# Changing a nanobody against a probable phosphoglycerate mutase

A tryptophan, set in a helix beside an arginine, is the landmark of the site considered here. The target is a probable phosphoglycerate mutase from Paracoccaceae, and the binder is a 118-residue nanobody.

Target sequence: MAFEHPFYFLRHGRTEWNAKGVTQGQLDVKLDAVGYAQAMRAAEVMRDQPVSHIVASPLARARETAEILADAKGLKVILDDGLKECHLGEHQGKPHGPWLMEYWRGAYAPPGGETFAEFAARAWEAMKRAVARGPNTLIVAHGGLWLAAQTRVKVDPPLRRVPNALPLRVMPAADVWRHRALDKQRAAELLDDAGAPPV

Starting nanobody: QVQLVQSGGGLVQAGGSLRLSCAASVRISSFYIMGWYRQAPGKQRELVADIFRWGNTYYADSGKGRFTISRDNAKNTVYLQMNRLKPEDTAVYYCHAPPISGGGPDAWGQGTQVTVSS

Folding the sequences together gives this model.
């Protein structure tokens, strides 16, 4: 089922655990100093974009990123629990491992966590709710949601991972999401995604 | 329950080629991803290659440039073409598909032995 409106997608800014390769899931890790700078730059890049609503994951790293965008736009942040990152159970707080690639492929679910299929279903419905508010909604969430969407739509050009705090314009049509980076200086970061597993 | 039936494999000399096949009991277009794993004696199972519903592919470094994953929707089959095989490619190879609708277990093929002699 296609989305009816164009929207923006923004993965939260960097955290210390992104930098160290530590599994976050639904642990409430905050932005690091680089992550704040990234969010400030995203706000500048999006200065002239006609954002109508900001809908965000309530997890601190995403909420803090969204608040920076909201302050710049004079908007409020609308929270939706369905936009949370996947719950990775007993692996949360531990280094990434080979199991993570199996998770995204549906071959393994951490004890106490969500299966990828369960996560993908709720994430899809939450993104639909956000975009149904009208054109130009900004979703501020996590990298897992971008991969989860690909169980239902083709992204064009191909992009499995979204860099921290790189705003994307997304234009849905049928079962395809066409997208582009709004930050010209960072657009090349989307080209290094060939085959890498998501985080 | 989804069934994945594998064929192909066997013994080949280093430098040779093999093609593995994996036929599904349901339409393979129902899966957002299908893939191949392998397990060598005494080692953990590792991903070899994936193919997504939309046609994009992923290859682990161990086979990148030598292995090609493909599919034929009409034959309901996913393939792994393995070229320039090395003795370290010796393993049991498994095809895999996730649950279709988020319920039930994922599906694994029965396994196919590949042995590469030097």
């Amino acid at each position: 089922m296609a989305f009816e409106h164009p929207f923006y997608f923004l993965r939260h800014g960097r955290t210390e655990w992104n930098a160290k390769g530590v599994t976050q899931g639904q642990l409430d890790v905050k932005l690091d100093a680089v992550g704040y700078a990234q969010a400030m730059r995203a706000a500048e890049v999006m200065r002239d974009q006609p954002v109508s609503h900001i809908v965000a994951s309530p997890l601190a790293r995403a909420r803090e990123t969204a608040e920076i965008l909201a302050d710049a736009k004079g908007l409020k942040v609308i929270l939706d629990d369905g936009l949370k990152e996947c719950h990775l159970g007993e692996h949360q707080g531990k280094p990434h491992g080979p199991w993570l690639m199996e998770y995204w492929r549906g071959a393994y679910a951490p004890p106490g966590g969500e299966t990828f299929a369960e996560f993908a279903a709720r994430a899809w419905e939450a993104m639909k709710r956000a975009v149904a508010r009208g054109p130009n909604t900004l979703i501020v969430a996590h990298g897992g949601l971008w991969l989860a969407a690909q169980t239902r739509v083709k992204v064009d050009p191909p992009l499995r991972r979204v860099p921290n705090a790189l705003p994307l314009r997304v234009m849905p049509a049928a079962d395809v999401w066409r997208h582009r980076a709004l930050d010209k200086q960072r657009a090349a970061e989307l080209l290094d995604d060939a085959g890498a597993p998501p985080v | 329950q989804v069934q994945l039936v594998q064929s192909g494999g066997g013994l080949v000399q280093a430098g040779g080629s093999l093609r593995l096949s994996c036929a599904a009991s349901v339409r393979i277009s129902s899966f957002y991803i299908m893939g191949w794993y392998r397990q060598a004696p005494g080692k953990q199972r590792e991903l070899v290659a994936d193919i997504f519903r939309w046609g994009n592919t992923y290859y682990a470094d161990s086979g990148k440039g030598r292995f090609t994953i493909s599919r034929d929707n009409a034959k309901n089959t996913v393939y792994l073409q393995m070229n320039r095989l090395k003795p370290e490619d010796t393993a049991v190879y498994y095809c895999h598909a996730p649950p279709i609708s988020g319920g039930g277990p994922d599906a694994w093929g029965q396994g196919t032995q590949v042995t590469v002699s030097s």

All structures and effects on binding are computed, not measured. Residues are numbered sequentially along each chain, not by an antibody convention. Each step is compared with the reference, the best design so far, which is initially the starting nanobody.

## 1. Tyr32His

Binder Tyr32 lies in CDR1, the first binding loop, and has no assignable partners because the starting nanobody cannot be placed reliably on the target. Would Tyr32His outcompete the reference?

No, it is predicted to lose. The placement stays uncertain with the smaller, more polar ring, so contacts cannot say why.

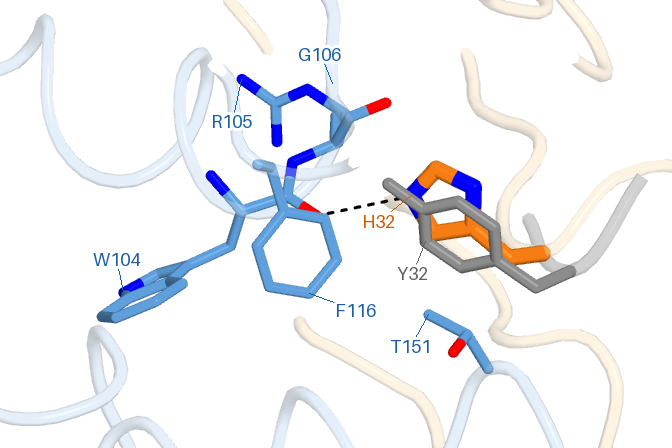
Tyr32His, with the old side chain in gray, the new in orange, and target residues including Trp104, Phe116 and Thr151 in blue. Each close-up shows one of several predicted models, with close polar atoms joined by dashes; the text follows the consensus of the predictions, so the two can differ.

## 2. Asn56Ala

Binder Asn56, in CDR2, likewise has no established partners. Does Asn56Ala strengthen, weaken or preserve binding?

It weakens binding, by the computed estimate. Alanine removes an amide capable of hydrogen bonding, but without a trustworthy pose no lost bond can be identified.

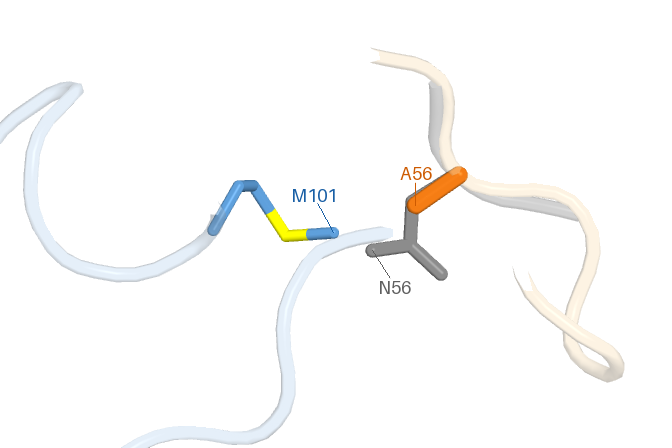
Asn56Ala near target Met101, with the old binder overlaid on the new pose.

## 3. Phe52Ile, Tyr58Leu and Pro98Ala

Suppose Phe52Ile and Tyr58Leu enter CDR2 while Pro98Ala enters CDR3, all at positions with unknown contacts. What happens to binding?

Predicted binding decreases. The pose remains unresolved, and the loss cannot be assigned to any one change.

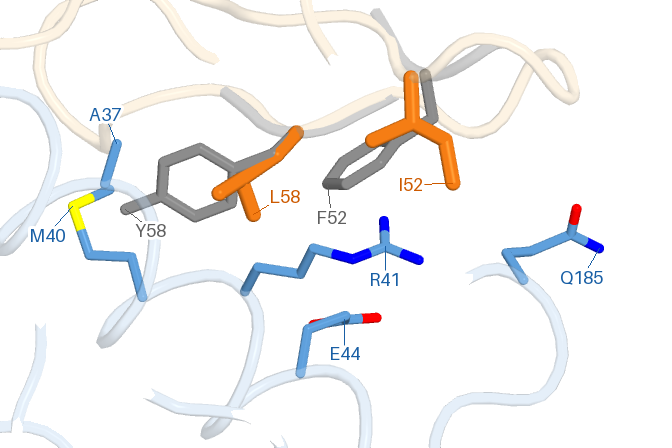
Tyr58Leu and Phe52Ile near target Met40, Arg41 and Glu44, with the old binder overlaid on the new pose.

## 4. Tyr58Ala

Tyr58Ala alone removes a CDR2 ring whose partners are undetermined. Is that good or bad for binding?

Neither, according to the prediction, and the reference stays. The ring seems to contribute little in this design, which still lacks a dependable pose.

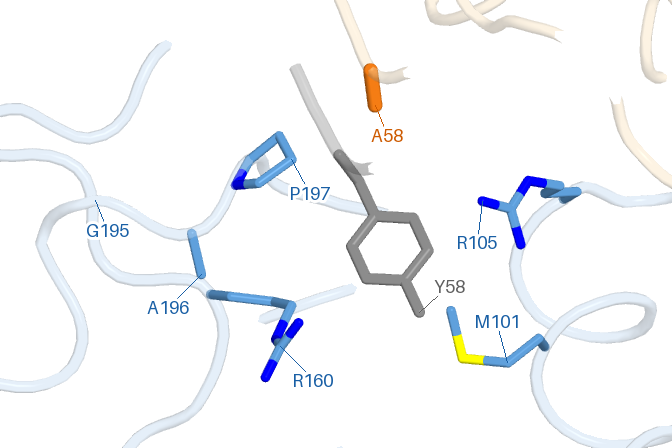
Tyr58Ala with target residues including Met101, Arg160 and Gly195.

## 5. Asp50Arg

Asp50Arg reverses the charge of a CDR2 residue with no reliably placed partner. Would this variant outcompete the reference?

No, it is expected to lose. The negative charge may be useful, but the variant's pose is too doubtful to support an explanation.

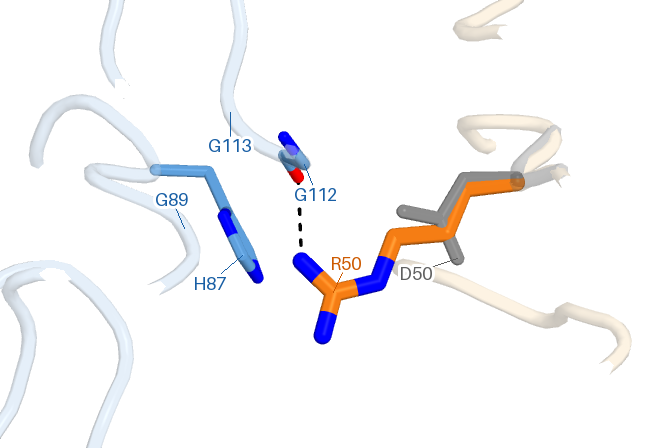
Asp50Arg near target His87, Gly89 and Gly112, with the old binder overlaid on the new pose.

## 6. Trp54Asp

Binder Trp54, in CDR2, also has undefined contacts. Does Trp54Asp strengthen, weaken or preserve binding?

It weakens modelled binding, so the starting nanobody remains the reference. Trading a broad aromatic surface for a small charged group may cost packing, though no credible pose shows this.

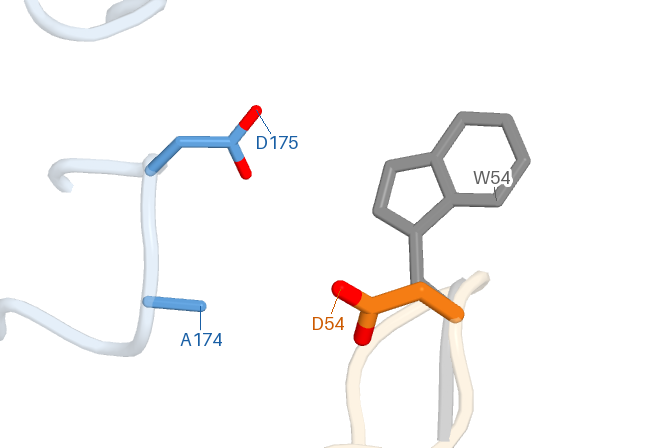
Trp54Asp near target Ala174 and Asp175, with the old binder overlaid on the new pose.

## 7. Tyr32Trp

Suppose Tyr32Trp enlarges the ring of binder Tyr32, whose contacts are still unknown. What happens to binding?

Predicted binding increases greatly, and the variant becomes the reference. The nanobody now takes a well-defined pose, with Trp32 against target Trp104, Arg105, Phe116 and Thr151. The broad indole probably covers this partly aromatic patch better than tyrosine or the still smaller histidine.

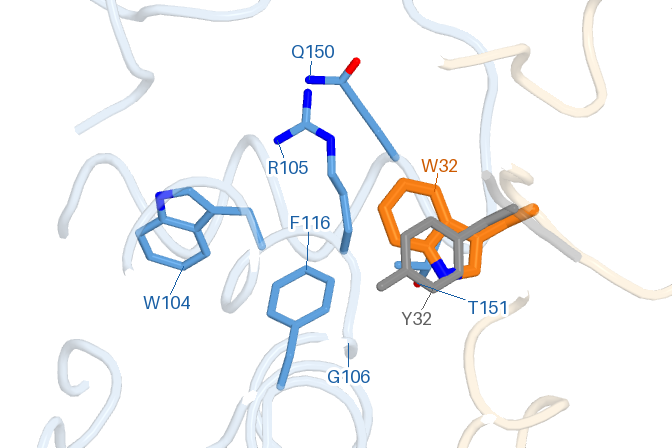
Tyr32Trp with target residues including Trp104, Arg105, Phe116 and Thr151.

## 8. Asp106Gly

Binder Asp106, in CDR3, only grazes target Gly106 and Ala107. Is Asp106Gly good or bad for binding?

Good, by the prediction, and the change is kept. The new glycine merely brushes target Gly106, but contacts appear elsewhere: binder Asp50 forms a salt bridge with target Arg160, while binder Phe52 and Tyr58 meet target Gln150 and Gly195, respectively. Shedding a charge or freeing the backbone may let the nanobody settle more closely.

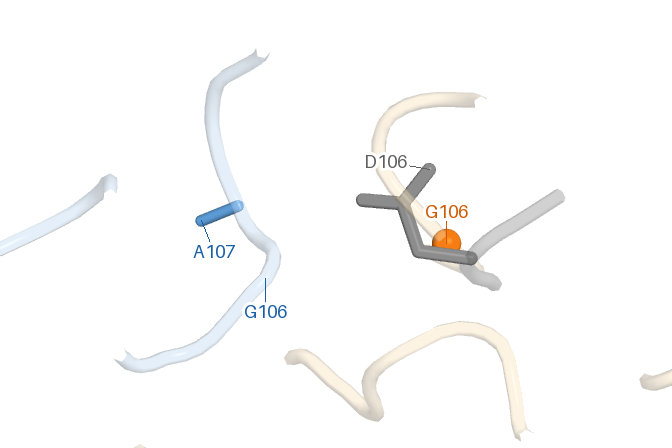
Binder Asp106Gly with target Gly106 and Ala107.

## 9. Tyr58Ser

Binder Tyr58 now rests against target Met101 and Gly195. Would Tyr58Ser outcompete the reference?

No, it is predicted to lose. Serine gives up both contacts and scarcely reaches target Arg160. The ring that seems dispensable in step 4 probably matters once the pose gives it a surface to lie on.

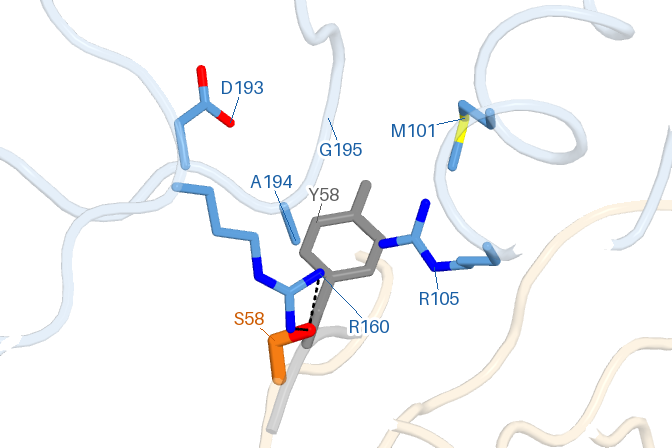
Tyr58Ser with target residues including Met101, Arg160 and Gly195.

## 10. Pro105Asp

Binder Pro105, in CDR3, makes only glancing contact with target Gly106 and Ala107. Does Pro105Asp strengthen, weaken or preserve binding?

It strengthens binding, by the computed estimate, and is carried forward. Asp105 sits against target Ala107, while binder Trp54 trades a hydrogen bond to the backbone of target Gln150 for packing against that residue. The aspartate makes no salt bridge, so release from proline's rigidity may matter more than charge.

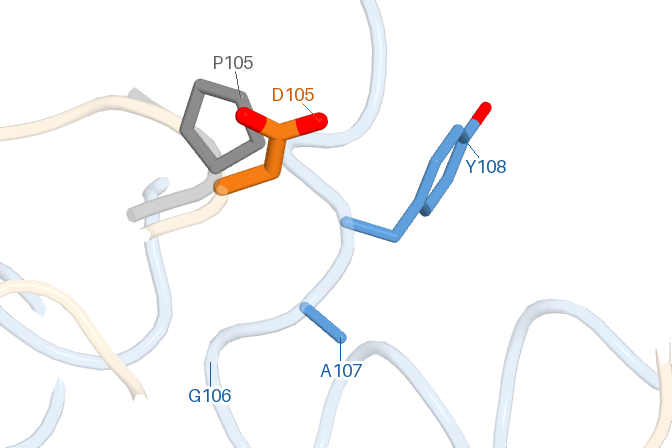
Pro105Asp with target Gly106, Ala107 and Tyr108.

## 11. Arg53Gln

Binder Arg53, in CDR2, hydrogen-bonds to the backbone of Thr151 in a target helix. What happens to binding if Arg53Gln is introduced?

Predicted binding falls sharply, and the nanobody can no longer be placed with confidence. Glutamine can donate hydrogen bonds too, but it is shorter and neutral. Arginine's reach or charge plausibly anchors the pose, and it stays in the reference.

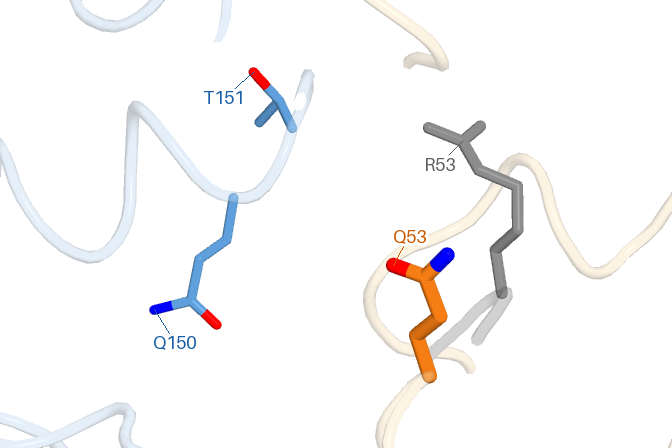
Arg53Gln with target Gln150 and Thr151.

## 12. Pro98Arg

Binder Pro98, in CDR3, lightly brushes target Arg105 and Gly106. Is Pro98Arg good or bad for binding?

Very bad, the prediction says. Arg98 presses against target Gly106 and Ala107, and the pose moves. Binder Trp32 and Ile33 gain contacts, but the framework suffers: binder Tyr37 and Arg45 lose their packing and salt bridge with target Glu102, and binder Leu47 leaves target Arg105. The long side chain probably levers the framework away.

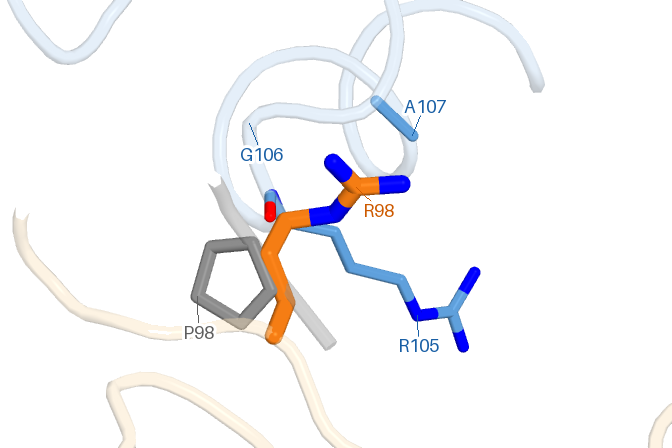
Pro98Arg with target Arg105, Gly106 and Ala107.

## 13. Asp105Tyr

Binder Asp105 lies against Ala107 in a target loop. Would Asp105Tyr outcompete the reference?

Plausibly not; they are predicted to be evenly matched, so aspartate stays. Tyrosine spreads across target Ala107, Tyr108 and Ala109. Binder Ile33, Leu47 and Tyr58 also gain packing, while binder Trp32 leaves target Arg105. The contacts do not explain the tie, but it suggests that a negative charge is not required here.

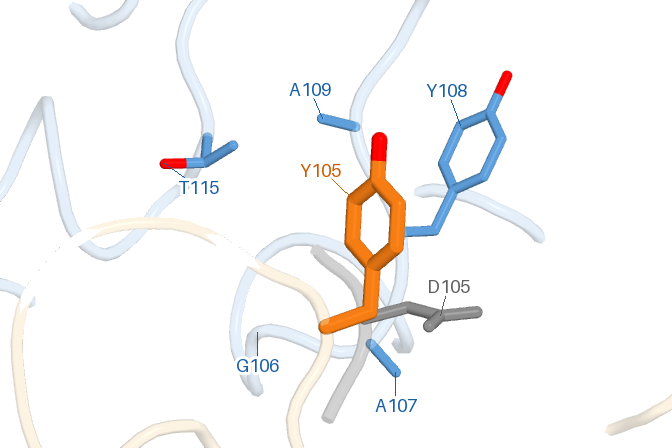
Asp105Tyr with target residues including Ala107, Tyr108 and Ala109.

## 14. Phe52Met, Asn56His and Asp105Thr

Binder Phe52 leans on target Gln150 and Arg160, binder Asn56 just reaches target Pro158 and Arg160, and binder Asp105 meets target Ala107. Do Phe52Met, Asn56His and Asp105Thr together strengthen, weaken or preserve binding?

They strengthen modelled binding, and all three enter the reference. Met52 keeps contact with target Arg160. His56 fits against target Pro158 and Arg160, hydrogen-bonding to the latter through both backbone and side chain. Thr105 covers target Ala107, Tyr108 and Ala109.

Elsewhere, binder Trp32 exchanges target Arg105 for Leu147, binder Ile33 and Leu47 gain target Arg105 and Met101, respectively, and binder Trp54 leaves target Arg152. The closer fit around Arg160 may help, but no single change can be credited.

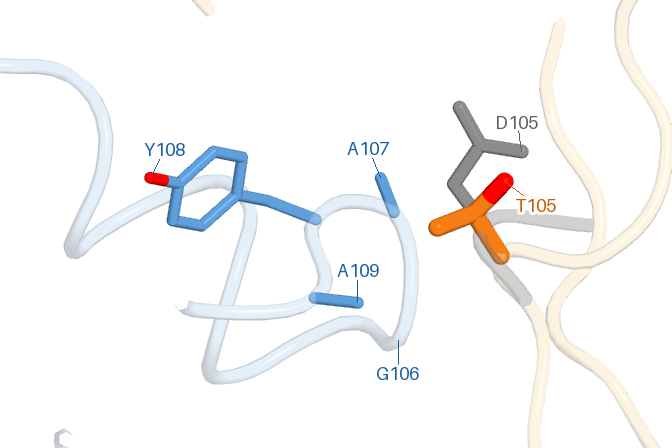
Asp105Thr with target Gly106, Ala107, Tyr108 and Ala109.

## 15. Trp32Arg

Binder Trp32 now nestles against target Phe116, Leu147 and Thr151. What happens to binding with Trp32Arg?

Predicted binding drops steeply, and tryptophan stays. Arg32 hydrogen-bonds to the backbone of target Trp104 and lies along target Phe116, Gln150 and Thr151, while binder Asp50 gains contact with target Arg105. These gains probably cannot repay losing the indole and placing a charge on a largely nonpolar patch.

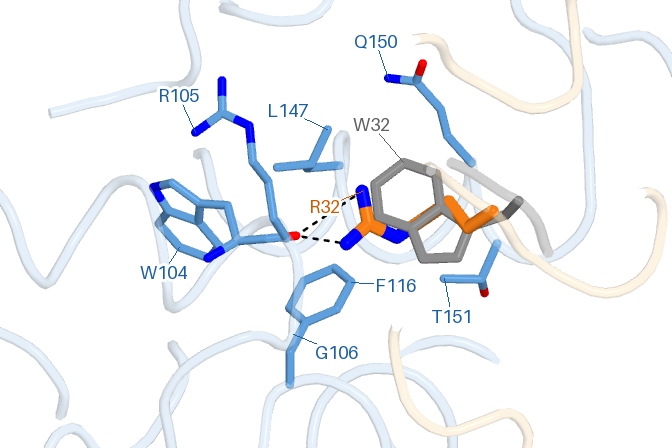
Trp32Arg with target residues including Trp104, Phe116, Leu147 and Thr151.

## What the target asks of a binder

The best design comes from step 14 and is predicted to bind far better than the start. It carries Tyr32Trp, Phe52Met, Asn56His, Pro105Thr and Asp106Gly.

Final sequence: QVQLVQSGGGLVQAGGSLRLSCAASVRISSFWIMGWYRQAPGKQRELVADIMRWGHTYYADSGKGRFTISRDNAKNTVYLQMNRLKPEDTAVYYCHAPPISGGGTGAWGQGTQVTVSS

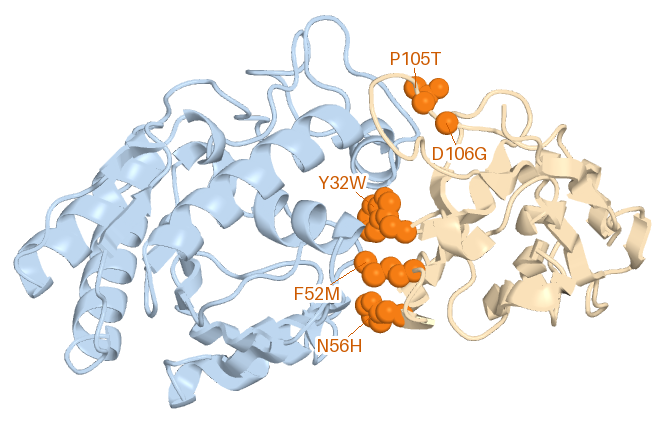
The final complex, with the target in pale blue, the binder in pale orange, and side chains that differ from the start as orange spheres.

The predictions favor, most clearly, a large aromatic side chain at binder position 32, where tryptophan meets target Phe116, Leu147 and Thr151. In CDR2 they favor Arg53 for bonding to the backbone of target Thr151, and the Tyr58 ring against target Met101, Ala194 and Gly195. Acidic binder Asp50 pairs with target Arg105 and Arg160. Binder Met52 and His56 also meet Arg160, though they are supported only as a group with Thr105.

In CDR3, the predictions favor glycine at 106, proline at 98, and a replacement for proline at 105 that lies against target Ala107. This arrangement leaves framework Tyr37 and Arg45 on target Glu102, and framework Leu47 on target Met101 and Arg105. They argue against a smaller ring or a positive charge at binder position 32, glutamine at 53, a small side chain at 58 once the pose is established, and bulk at 98 that adds local contacts at the framework's expense.